Client: A histidine on one helix marks this site on small ribosomal subunit protein bS16 from Acidobacteriota. The target sequence is: MLMIAIRLKRMGKKKKPFYRIVVSEDDYRPTGRFVEEIGYYNPMTDPADVKIDVEKARKWLKEGAKVSHTVQTLFKKHNVY

The starting antibody Fv is: VH: QVQLQESGPGLVKPSETLSLTCTVSGFSVRGNIWHWVRQAPGKGLEWLGVIIFDIATDYNTPFTSRLTISVDTSKNQFSLKLSSVTAADTAVYYCARDDDDAFDHWGQGTLVTVSS VL: EIVLTQSPDFQSVTPKEKVTITCRASQSVSNWLHWYQQKPDQSPKLLIKHANGLESGIPSRFSGSGSGTDFTLTINSLEAEDAATYYCQQTSSLDLTFGQGTKLEIK

Structure prediction before any mutation:
Amino acid sequence: MLMIAIRLKRMGKKKKPFYRIVVSEDDYRPTGRFVEEIGYYNPMTDPADVKIDVEKARKWLKEGAKVSHTVQTLFKKHNVY
Amino acid sequence: QVQLQESGPGLVKPSETLSLTCTVSGFSVRGNIWHWVRQAPGKGLEWLGVIIFDIATDYNTPFTSRLTISVDTSKNQFSLKLSSVTAADTAVYYCARDDDDAFDHWGQGTLVTVSS
Amino acid sequence: EIVLTQSPDFQSVTPKEKVTITCRASQSVSNWLHWYQQKPDQSPKLLIKHANGLESGIPSRFSGSGSGTDFTLTINSLEAEDAATYYCQQTSSLDLTFGQGTKLEIK
């Protein structure tokens, strides 16, 4: 069975970054096969626009998804755990 | 394009607080992910902690009671404070940017010596 | 905590030879393993990300392989400027950790 990972995917440009929190296959291919988006972070607004679908996040955690260290830290902050 | 520069006192007395600043150019500190790493003379690299944007931090377990990482968005800087230092904290300190979990940009490092 | 053990600790090599450095993780890190080069009195420089992804601007003589617990950095046709200490790093699990380093000297 393929391992599933939750990680940040950086979008946008150097001066206007935008991040998606995505569930993907744990092969880290450049094409980055996308299973599901469960949130995003937009630092370009004041206050920053942060959305995390906690129900979806917890579902994938129960499925044994590997969580990148940055997402792990964000999940702690947002009480996903 | 991205440049990181550590700054702060090179000498700190035991029991005091080590305070360093990383000045960032080319990127917004608020919109990126930043780490501190240190290297004692003649030793390997030791990860200290991360600040994600300006909202979330994690610290290497031995440092959780002594370490604070923070951001100053107005100066486009992030900082490290390590309290209650001893000679064991003597090291070169590096700031670094995280891109997709790899540290793709590093400052040049600054030596901090803890000595009476 | 995941411990990364590199081999060898030190190697003296002749230019143009092939060099292999290994990194073994105490538990699986999948492909969340990166390699850095640190020349004397310089900051570390990213070489390989995610086990086998060559970083932009790094010469093609460097390559990485492996997954899980066993990883290899290879330098084909070593050059004098490759004299440095090489570190592996895992980002699979907090706390993030580095290997102890492998020092290469050029004869």

Consultant: That is His69, which both antibody chains touch. Binder residues carry H: for heavy or L: for light, target residues have no prefix, and numbering is sequential along each chain. All structures and outcomes here are computed, so experiments might show something different.

Client: After H:p.Arg30Ser + H:p.Ile33Met + L:p.Trp32Phe + L:p.Ser92Ala, does the antibody bind more or less avidly?

Consultant: Far less avidly, by prediction. Originally, H:Arg30, L:Trp32 and L:Ser92 hydrogen-bond to the Thr45 backbone, Asp26 and Lys66 respectively, while H:Ile33 rests on Thr70. Losing those bonds could be costly, but the variant has no reliable placement to inspect.

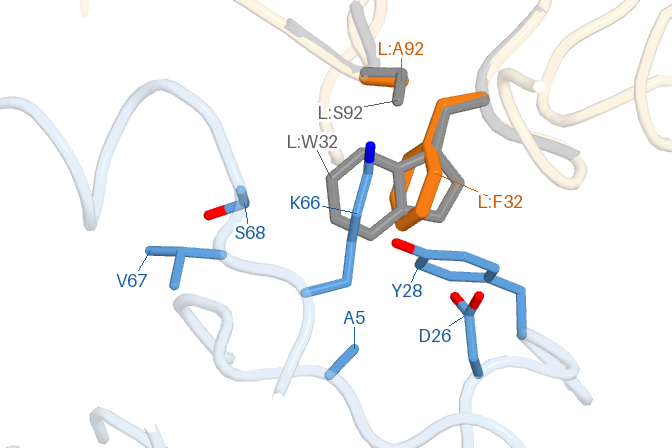
L:p.Trp32Phe + L:p.Ser92Ala near Asp26 and Lys66, with old side chains gray, new ones orange and target residues blue. Throughout, dashed lines are the polar contacts of just the one model drawn; the description keeps to bonds found in a majority of the models.

Client: Is H:p.Gly26Asp + H:p.Arg30His + H:p.Asp98Tyr + H:p.Asp101Glu predicted to bind more strongly?

Consultant: No, it is predicted to bind far more weakly. H:Asp98 hydrogen-bonds to His69 and H:Asp101 lies against it, so larger replacements may crowd the histidine. The new contacts are uncertain.

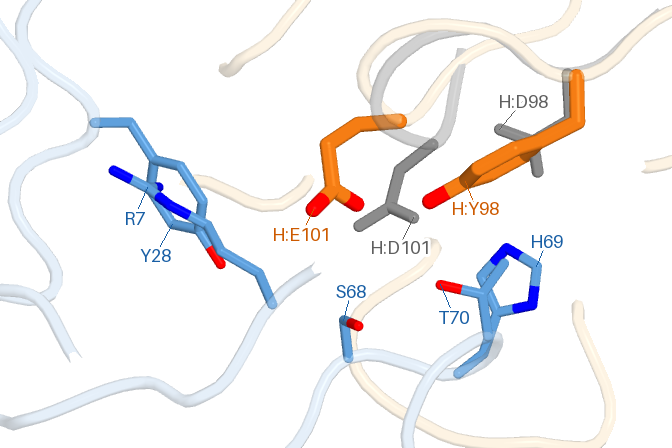
H:p.Asp98Tyr + H:p.Asp101Glu near Ser68, His69 and Thr70.

Client: What happens to binding with H:p.Phe27His + H:p.Phe53Ile + H:p.Ala56Glu + H:p.Asp98Leu?

Consultant: Predicted binding drops sharply, with no dependable pose. H:Phe27 originally meets Lys14, H:Ala56 meets Lys77, and H:Phe53 nestles among Leu8, Tyr19 and Tyr41. Removing that last ring may hurt, as may leucine's inability to hydrogen-bond to His69.

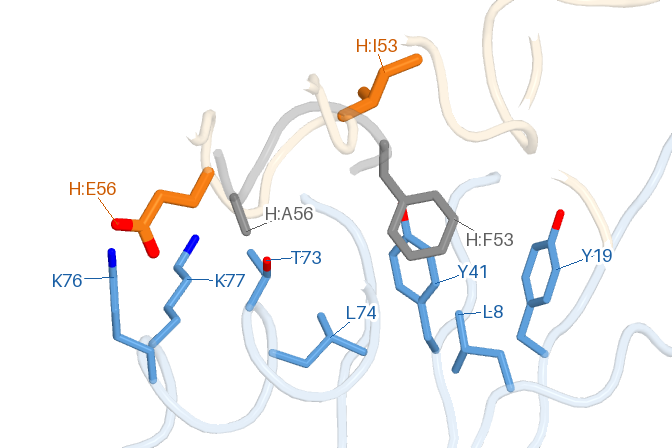
H:p.Phe53Ile + H:p.Ala56Glu near Tyr19, Tyr41 and Lys77.

Client: If we introduce H:p.Asn32Ser + H:p.Phe53Trp + H:p.Ile55Arg + H:p.Asp98Leu, should we expect improvement?

Consultant: No, expect a decline. H:Ile55 lies against Tyr41 and Leu74, a hydrophobic surface that may suit arginine poorly, and tryptophan may overfill the space around H:Phe53. The variant's geometry is too uncertain to tell.

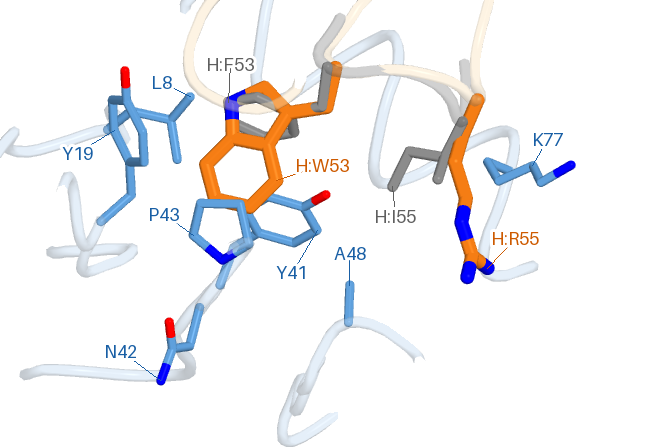
H:p.Phe53Trp + H:p.Ile55Arg near Leu8, Tyr41 and Lys77.

Client: Tell me whether H:p.Phe53Glu + H:p.Asp58Tyr affects binding.

Consultant: It seems to: modelled binding weakens greatly. A charge replaces the ring facing Leu8, Tyr19 and Tyr41, and tyrosine cannot reproduce the salt bridge from H:Asp58 to Lys76. Burying the charge is a plausible cost, though no trustworthy pose confirms it.

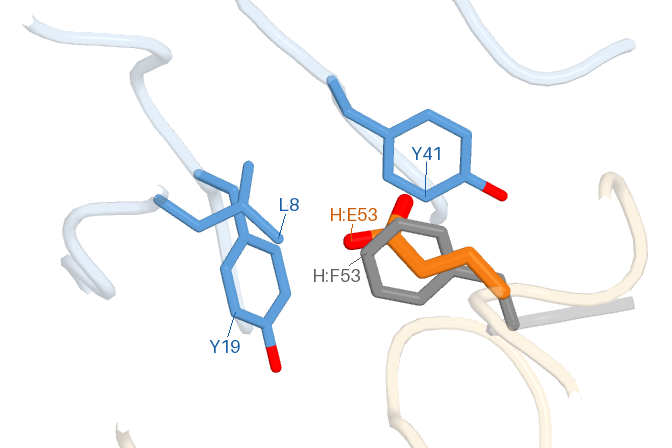
H:p.Phe53Glu beside Leu8, Tyr19 and Tyr41.

Client: After H:p.Phe53Val + L:p.Ser30Asn, is binding more or less avid?

Consultant: Less avid, the prediction suggests. Valine offers the two target tyrosines less surface than phenylalanine, and asparagine may disturb the hydrogen bond from L:Ser30 to Asp26. Where the replacements settle is unclear.

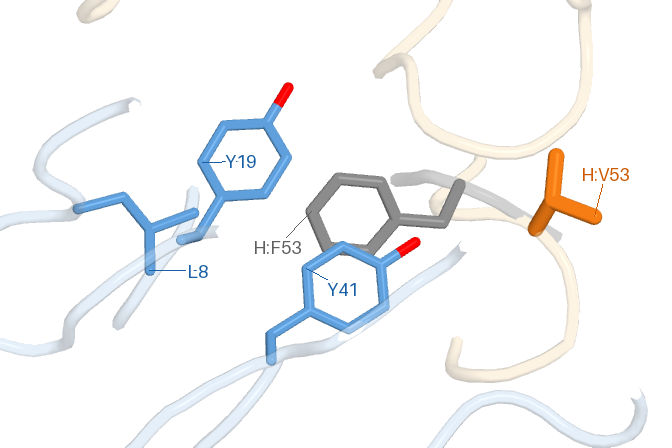
H:p.Phe53Val beside Leu8, Tyr19 and Tyr41.

Client: Is H:p.Asn32His + H:p.Phe53Tyr + H:p.Asp98Lys + L:p.Leu94Glu predicted to bind more strongly?

Consultant: No, expect much weaker binding. Both H:Asp98 and L:Leu94 contact His69, and this trial reverses one's charge and makes the other acidic. With the ring at H:53 also altered and no clear pose, the cause stays open.

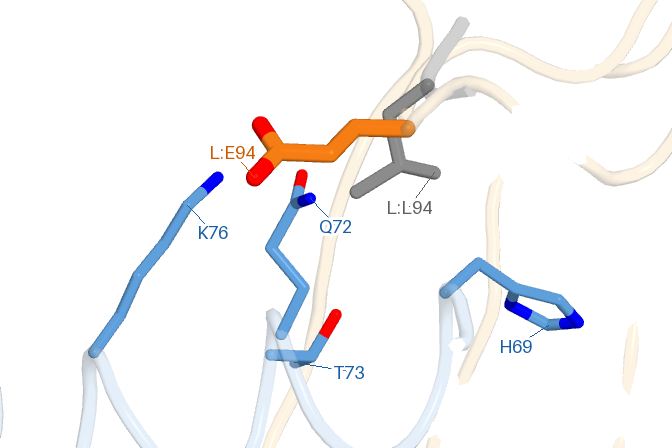
L:p.Leu94Glu near His69, Gln72 and Thr73.

Client: What happens with H:p.Ser28Leu + H:p.Asn32Glu + H:p.Ile55Val + L:p.Glu55Gln?

Consultant: Predicted binding goes up, and this becomes the working design. H:Leu28 reaches Lys15 and Met44, where serine has no lasting contact. H:Glu32 turns glancing contacts into a salt bridge with Arg10 and a hydrogen bond to Tyr19, perhaps also easing repulsion between Arg10 and H:Arg97. H:Val55 keeps the backbone bond to Lys77, and L:Gln55 stays off the target. The two CDR-H1 mutations look most useful, but neither is isolated.

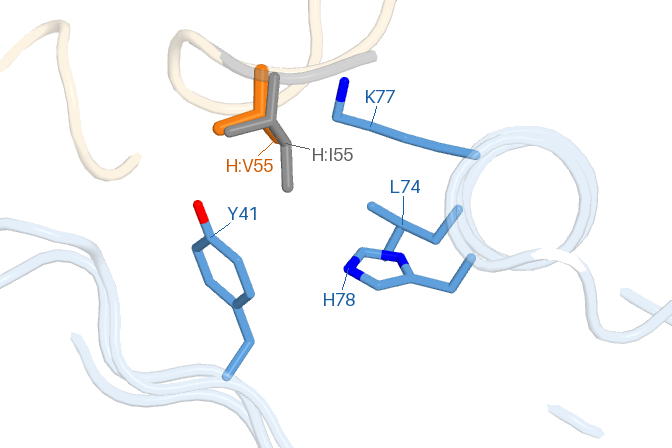
H:p.Ile55Val near Tyr41, Leu74 and Lys77.

Client: Should we expect H:p.Leu28Val + L:p.Leu96Trp to improve on that?

Consultant: No, expect a decline. The shorter H:Val28 keeps Lys15 but loses Met44. L:Trp96 still meets His69, while H:Asp58 shifts toward the histidine and away from Lys76. Either the lost hydrophobic contact or the added bulk could be responsible.

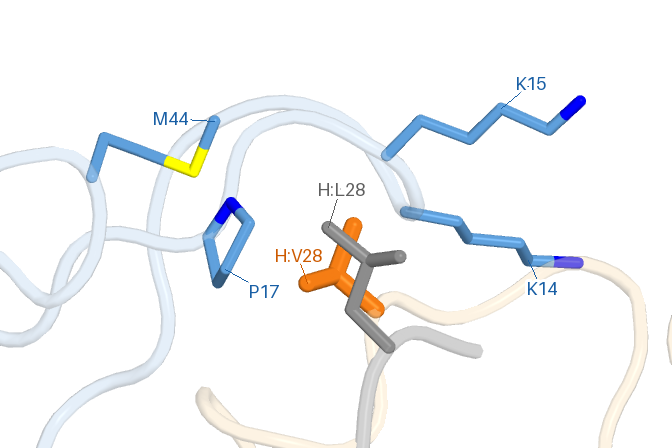
H:p.Leu28Val near Lys15 and Met44.

Client: Tell me whether H:p.Leu28Ser + H:p.Glu32Asn + H:p.Asp54Pro + H:p.Asp101Glu affects binding.

Consultant: It seems to: computed binding weakens severely, leaving no convincing pose. The reversions remove the side chains that reach Met44 and pair with Arg10, which fits their being useful. Proline could also distort CDR-H2, and H:Glu101 adds length beside His69.

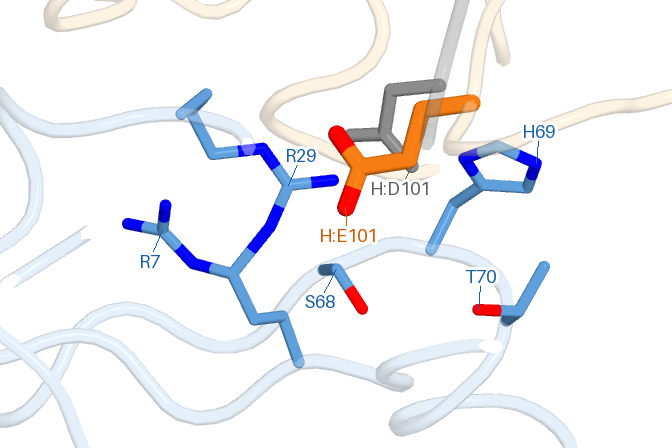
H:p.Asp101Glu near Ser68, His69 and Thr70.

Client: After H:p.Val55Trp + H:p.Asp58Glu, does it bind more or less avidly?

Consultant: Less avidly, as modelled. H:Trp55 touches Leu74, Lys77 and His78 but gives up Tyr41 and the backbone bond to Lys77, suggesting that its bulk displaces the loop. H:Glu58 keeps the Lys76 salt bridge but loses the Thr73 hydrogen bond.

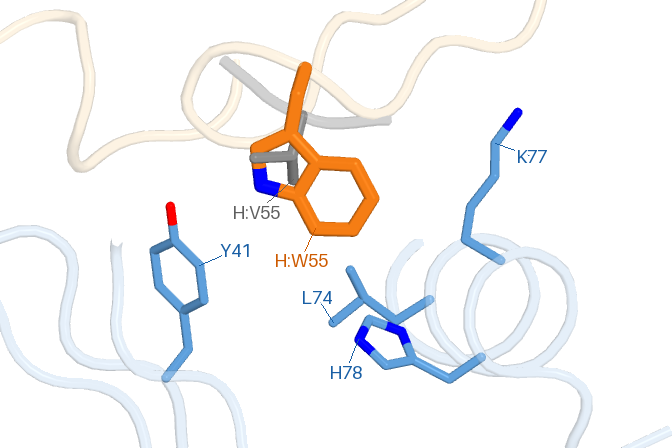
H:p.Val55Trp near Tyr41, Lys77 and His78.

Client: Is H:p.Gly26Ser + H:p.Asp58Leu predicted to bind more strongly?

Consultant: No, the prediction is comparable, so the working design stands. H:26 remains peripheral. H:Leu58 forfeits the bonds to Thr73 and Lys76, while H:Asp101 gains one to the His69 backbone. The lost bonds may be dispensable, or the new one may compensate.

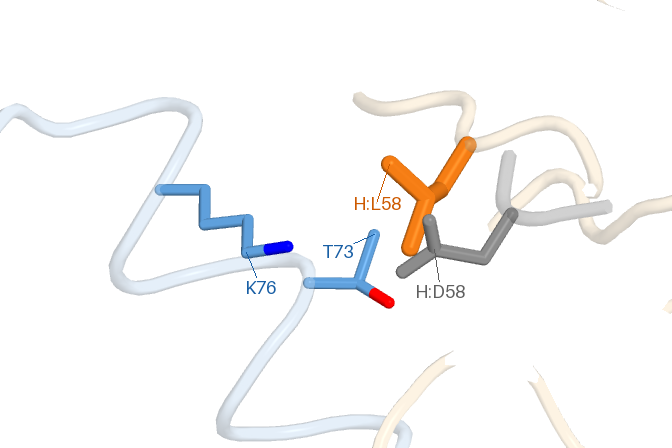
H:p.Asp58Leu beside Thr73 and Lys76.

Client: What happens with L:p.Asn31His + L:p.Thr91Ser?

Consultant: Predicted binding stays put, and neither mutation is kept. L:His31 loses a hydrogen bond to the Asp26 backbone, apparently at little cost, and L:Ser91 only grazes His69, as threonine does.

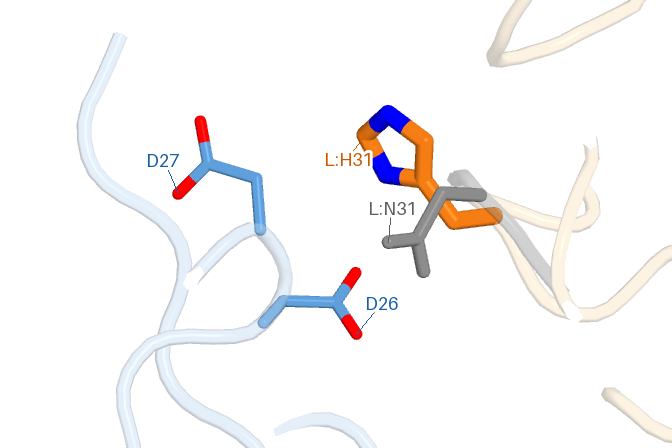
L:p.Asn31His beside Asp26 and Asp27.

Client: If we introduce H:p.Val55Glu + H:p.Asp98Asn + L:p.Ser30His + L:p.Trp32Asn, should the binder improve?

Consultant: No, expect a decline. L:Trp32 covers Lys66 and Ser68 and hydrogen-bonds to Asp26, whereas the small asparagine holds on to nothing. L:His30 trades another Asp26 bond for contact with Lys66, and H:Glu55 leaves Tyr41 and bonds to His78. H:Asn98 preserves the His69 bond. Losing the broad indole is a likely contributor.

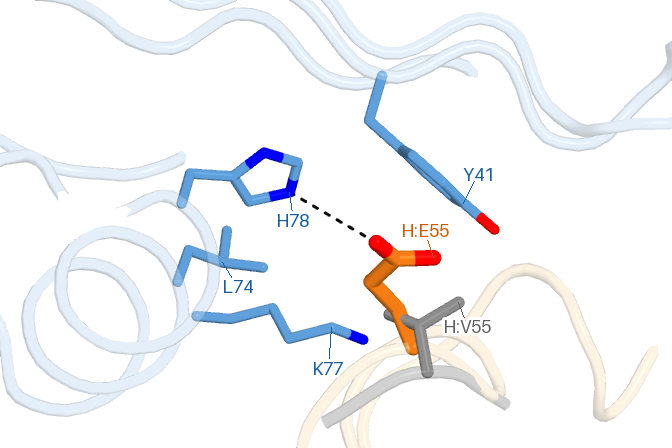
H:p.Val55Glu near Tyr41, Lys77 and His78.

Client: Tell me whether L:p.Thr91Glu + L:p.Leu94Gly affects binding.

Consultant: It seems to: predicted binding improves, and both join the working design. The longer L:Glu91 hydrogen-bonds to the His69 backbone. L:Gly94 gives up leucine's contact with the histidine, possibly making room, since H:Trp47 and H:Asp58 now close against it. H:Asp58 bonds to His69 instead of Thr73 and Lys76, and H:Asp98 loses its own His69 bond. The two mutations' contributions cannot be separated.

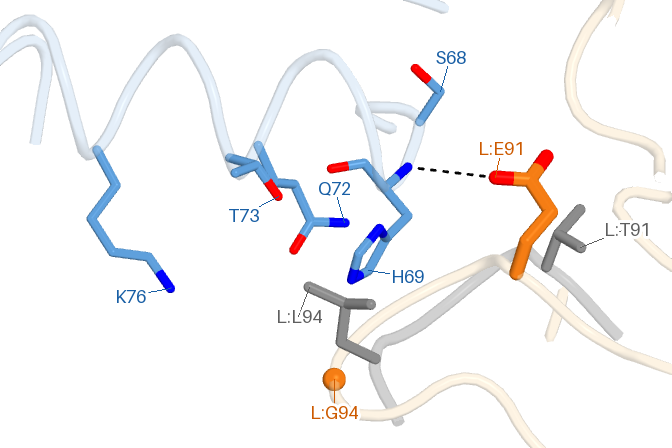
L:p.Thr91Glu + L:p.Leu94Gly near Ser68, His69 and Gln72.

Client: After H:p.Gly26Lys + H:p.Arg30Gly + H:p.Ile52Glu + H:p.Val55Ile, is binding more or less avid?

Consultant: Far less avid, by prediction. H:Gly30 bonds to Tyr41 through its backbone but loses arginine's bonds to the Pro43 and Thr45 backbones. H:Glu52 gains a Thr73 hydrogen bond but loses Leu74, and may bury a charge against the helix. H:Lys26 could repel nearby Lys14 and Lys15. H:Ile55 adds contact with Tyr41 and looks less suspect.

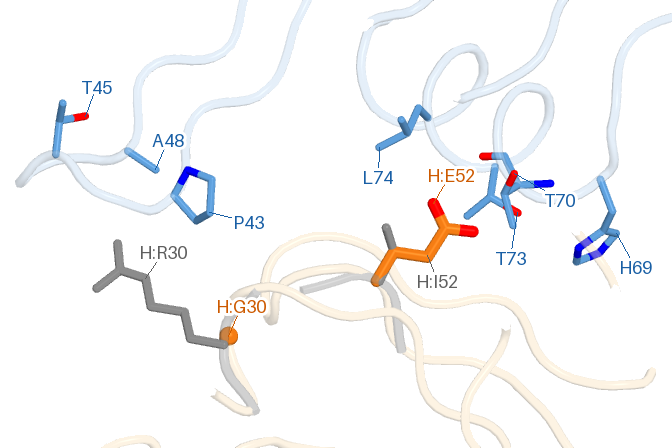
H:p.Arg30Gly + H:p.Ile52Glu near Pro43, Thr45, Thr73 and Leu74.

Client: Is H:p.Glu32Asn + H:p.Val55Ile + L:p.Trp32Phe + L:p.Glu91Thr predicted to bind more strongly?

Consultant: No, it is predicted to bind far more weakly. H:Asn32 loses the Arg10 salt bridge and Tyr19 bond. L:Phe32 still covers Lys66 through Ser68, but loses Ala5 and has no ring nitrogen to bond to Asp26. L:Thr91 bonds to His69 backbone to backbone, and H:Ile55 again touches Tyr41. The missing polar contacts offer the likeliest explanation.

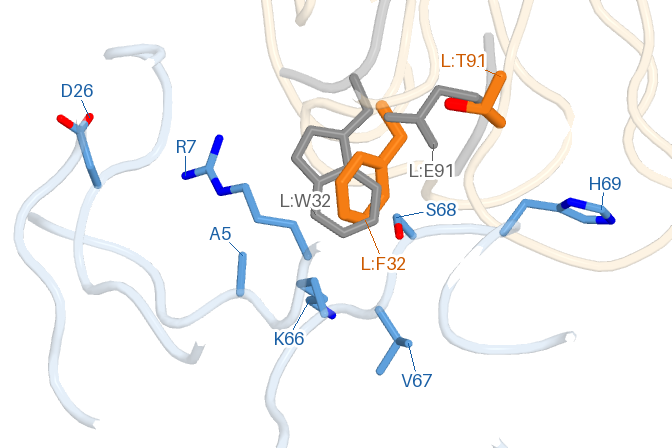
L:p.Trp32Phe + L:p.Glu91Thr near Asp26, Lys66 and His69.

Client: Which design comes out best?

Consultant: The one carrying H:p.Ser28Leu + H:p.Asn32Glu + H:p.Ile55Val + L:p.Glu55Gln + L:p.Thr91Glu + L:p.Leu94Gly. It is predicted to bind far better than the start, with moderate confidence in its interface. Its sequence is: VH: QVQLQESGPGLVKPSETLSLTCTVSGFLVRGEIWHWVRQAPGKGLEWLGVIIFDVATDYNTPFTSRLTISVDTSKNQFSLKLSSVTAADTAVYYCARDDDDAFDHWGQGTLVTVSS VL: EIVLTQSPDFQSVTPKEKVTITCRASQSVSNWLHWYQQKPDQSPKLLIKHANGLQSGIPSRFSGSGSGTDFTLTINSLEAEDAATYYCQQESSGDLTFGQGTKLEIK

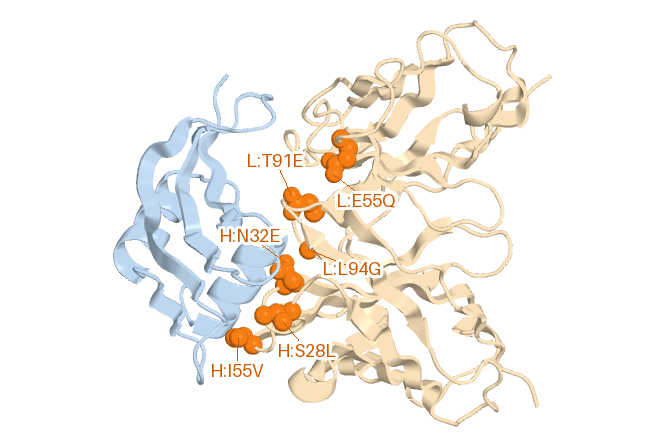
The whole final complex, with the target pale blue, the binder pale orange and side chains that differ from the start as orange spheres.

Client: So what does this target want from a binder?

Consultant: The predictions favor enclosing His69 with H:Trp47, H:Asp58 and L:Leu96, together with glutamate at L:91 and glycine at L:94. In CDR-H1 they favor an acid at H:32 facing Arg10, a hydrophobic side chain at H:28 long enough to reach Met44, and arginine at H:30 bonding to the target backbone. They also favor phenylalanine at H:53 among Leu8, Tyr19 and Tyr41, a nonpolar H:52 against the helix, and tryptophan at L:32 for both its surface and its Asp26 bond.

They lean against charges at H:52 or H:53, bulky or charged residues at H:55, and shrinking H:28 or L:32. Every trial combines mutations, so each of these preferences remains an inference.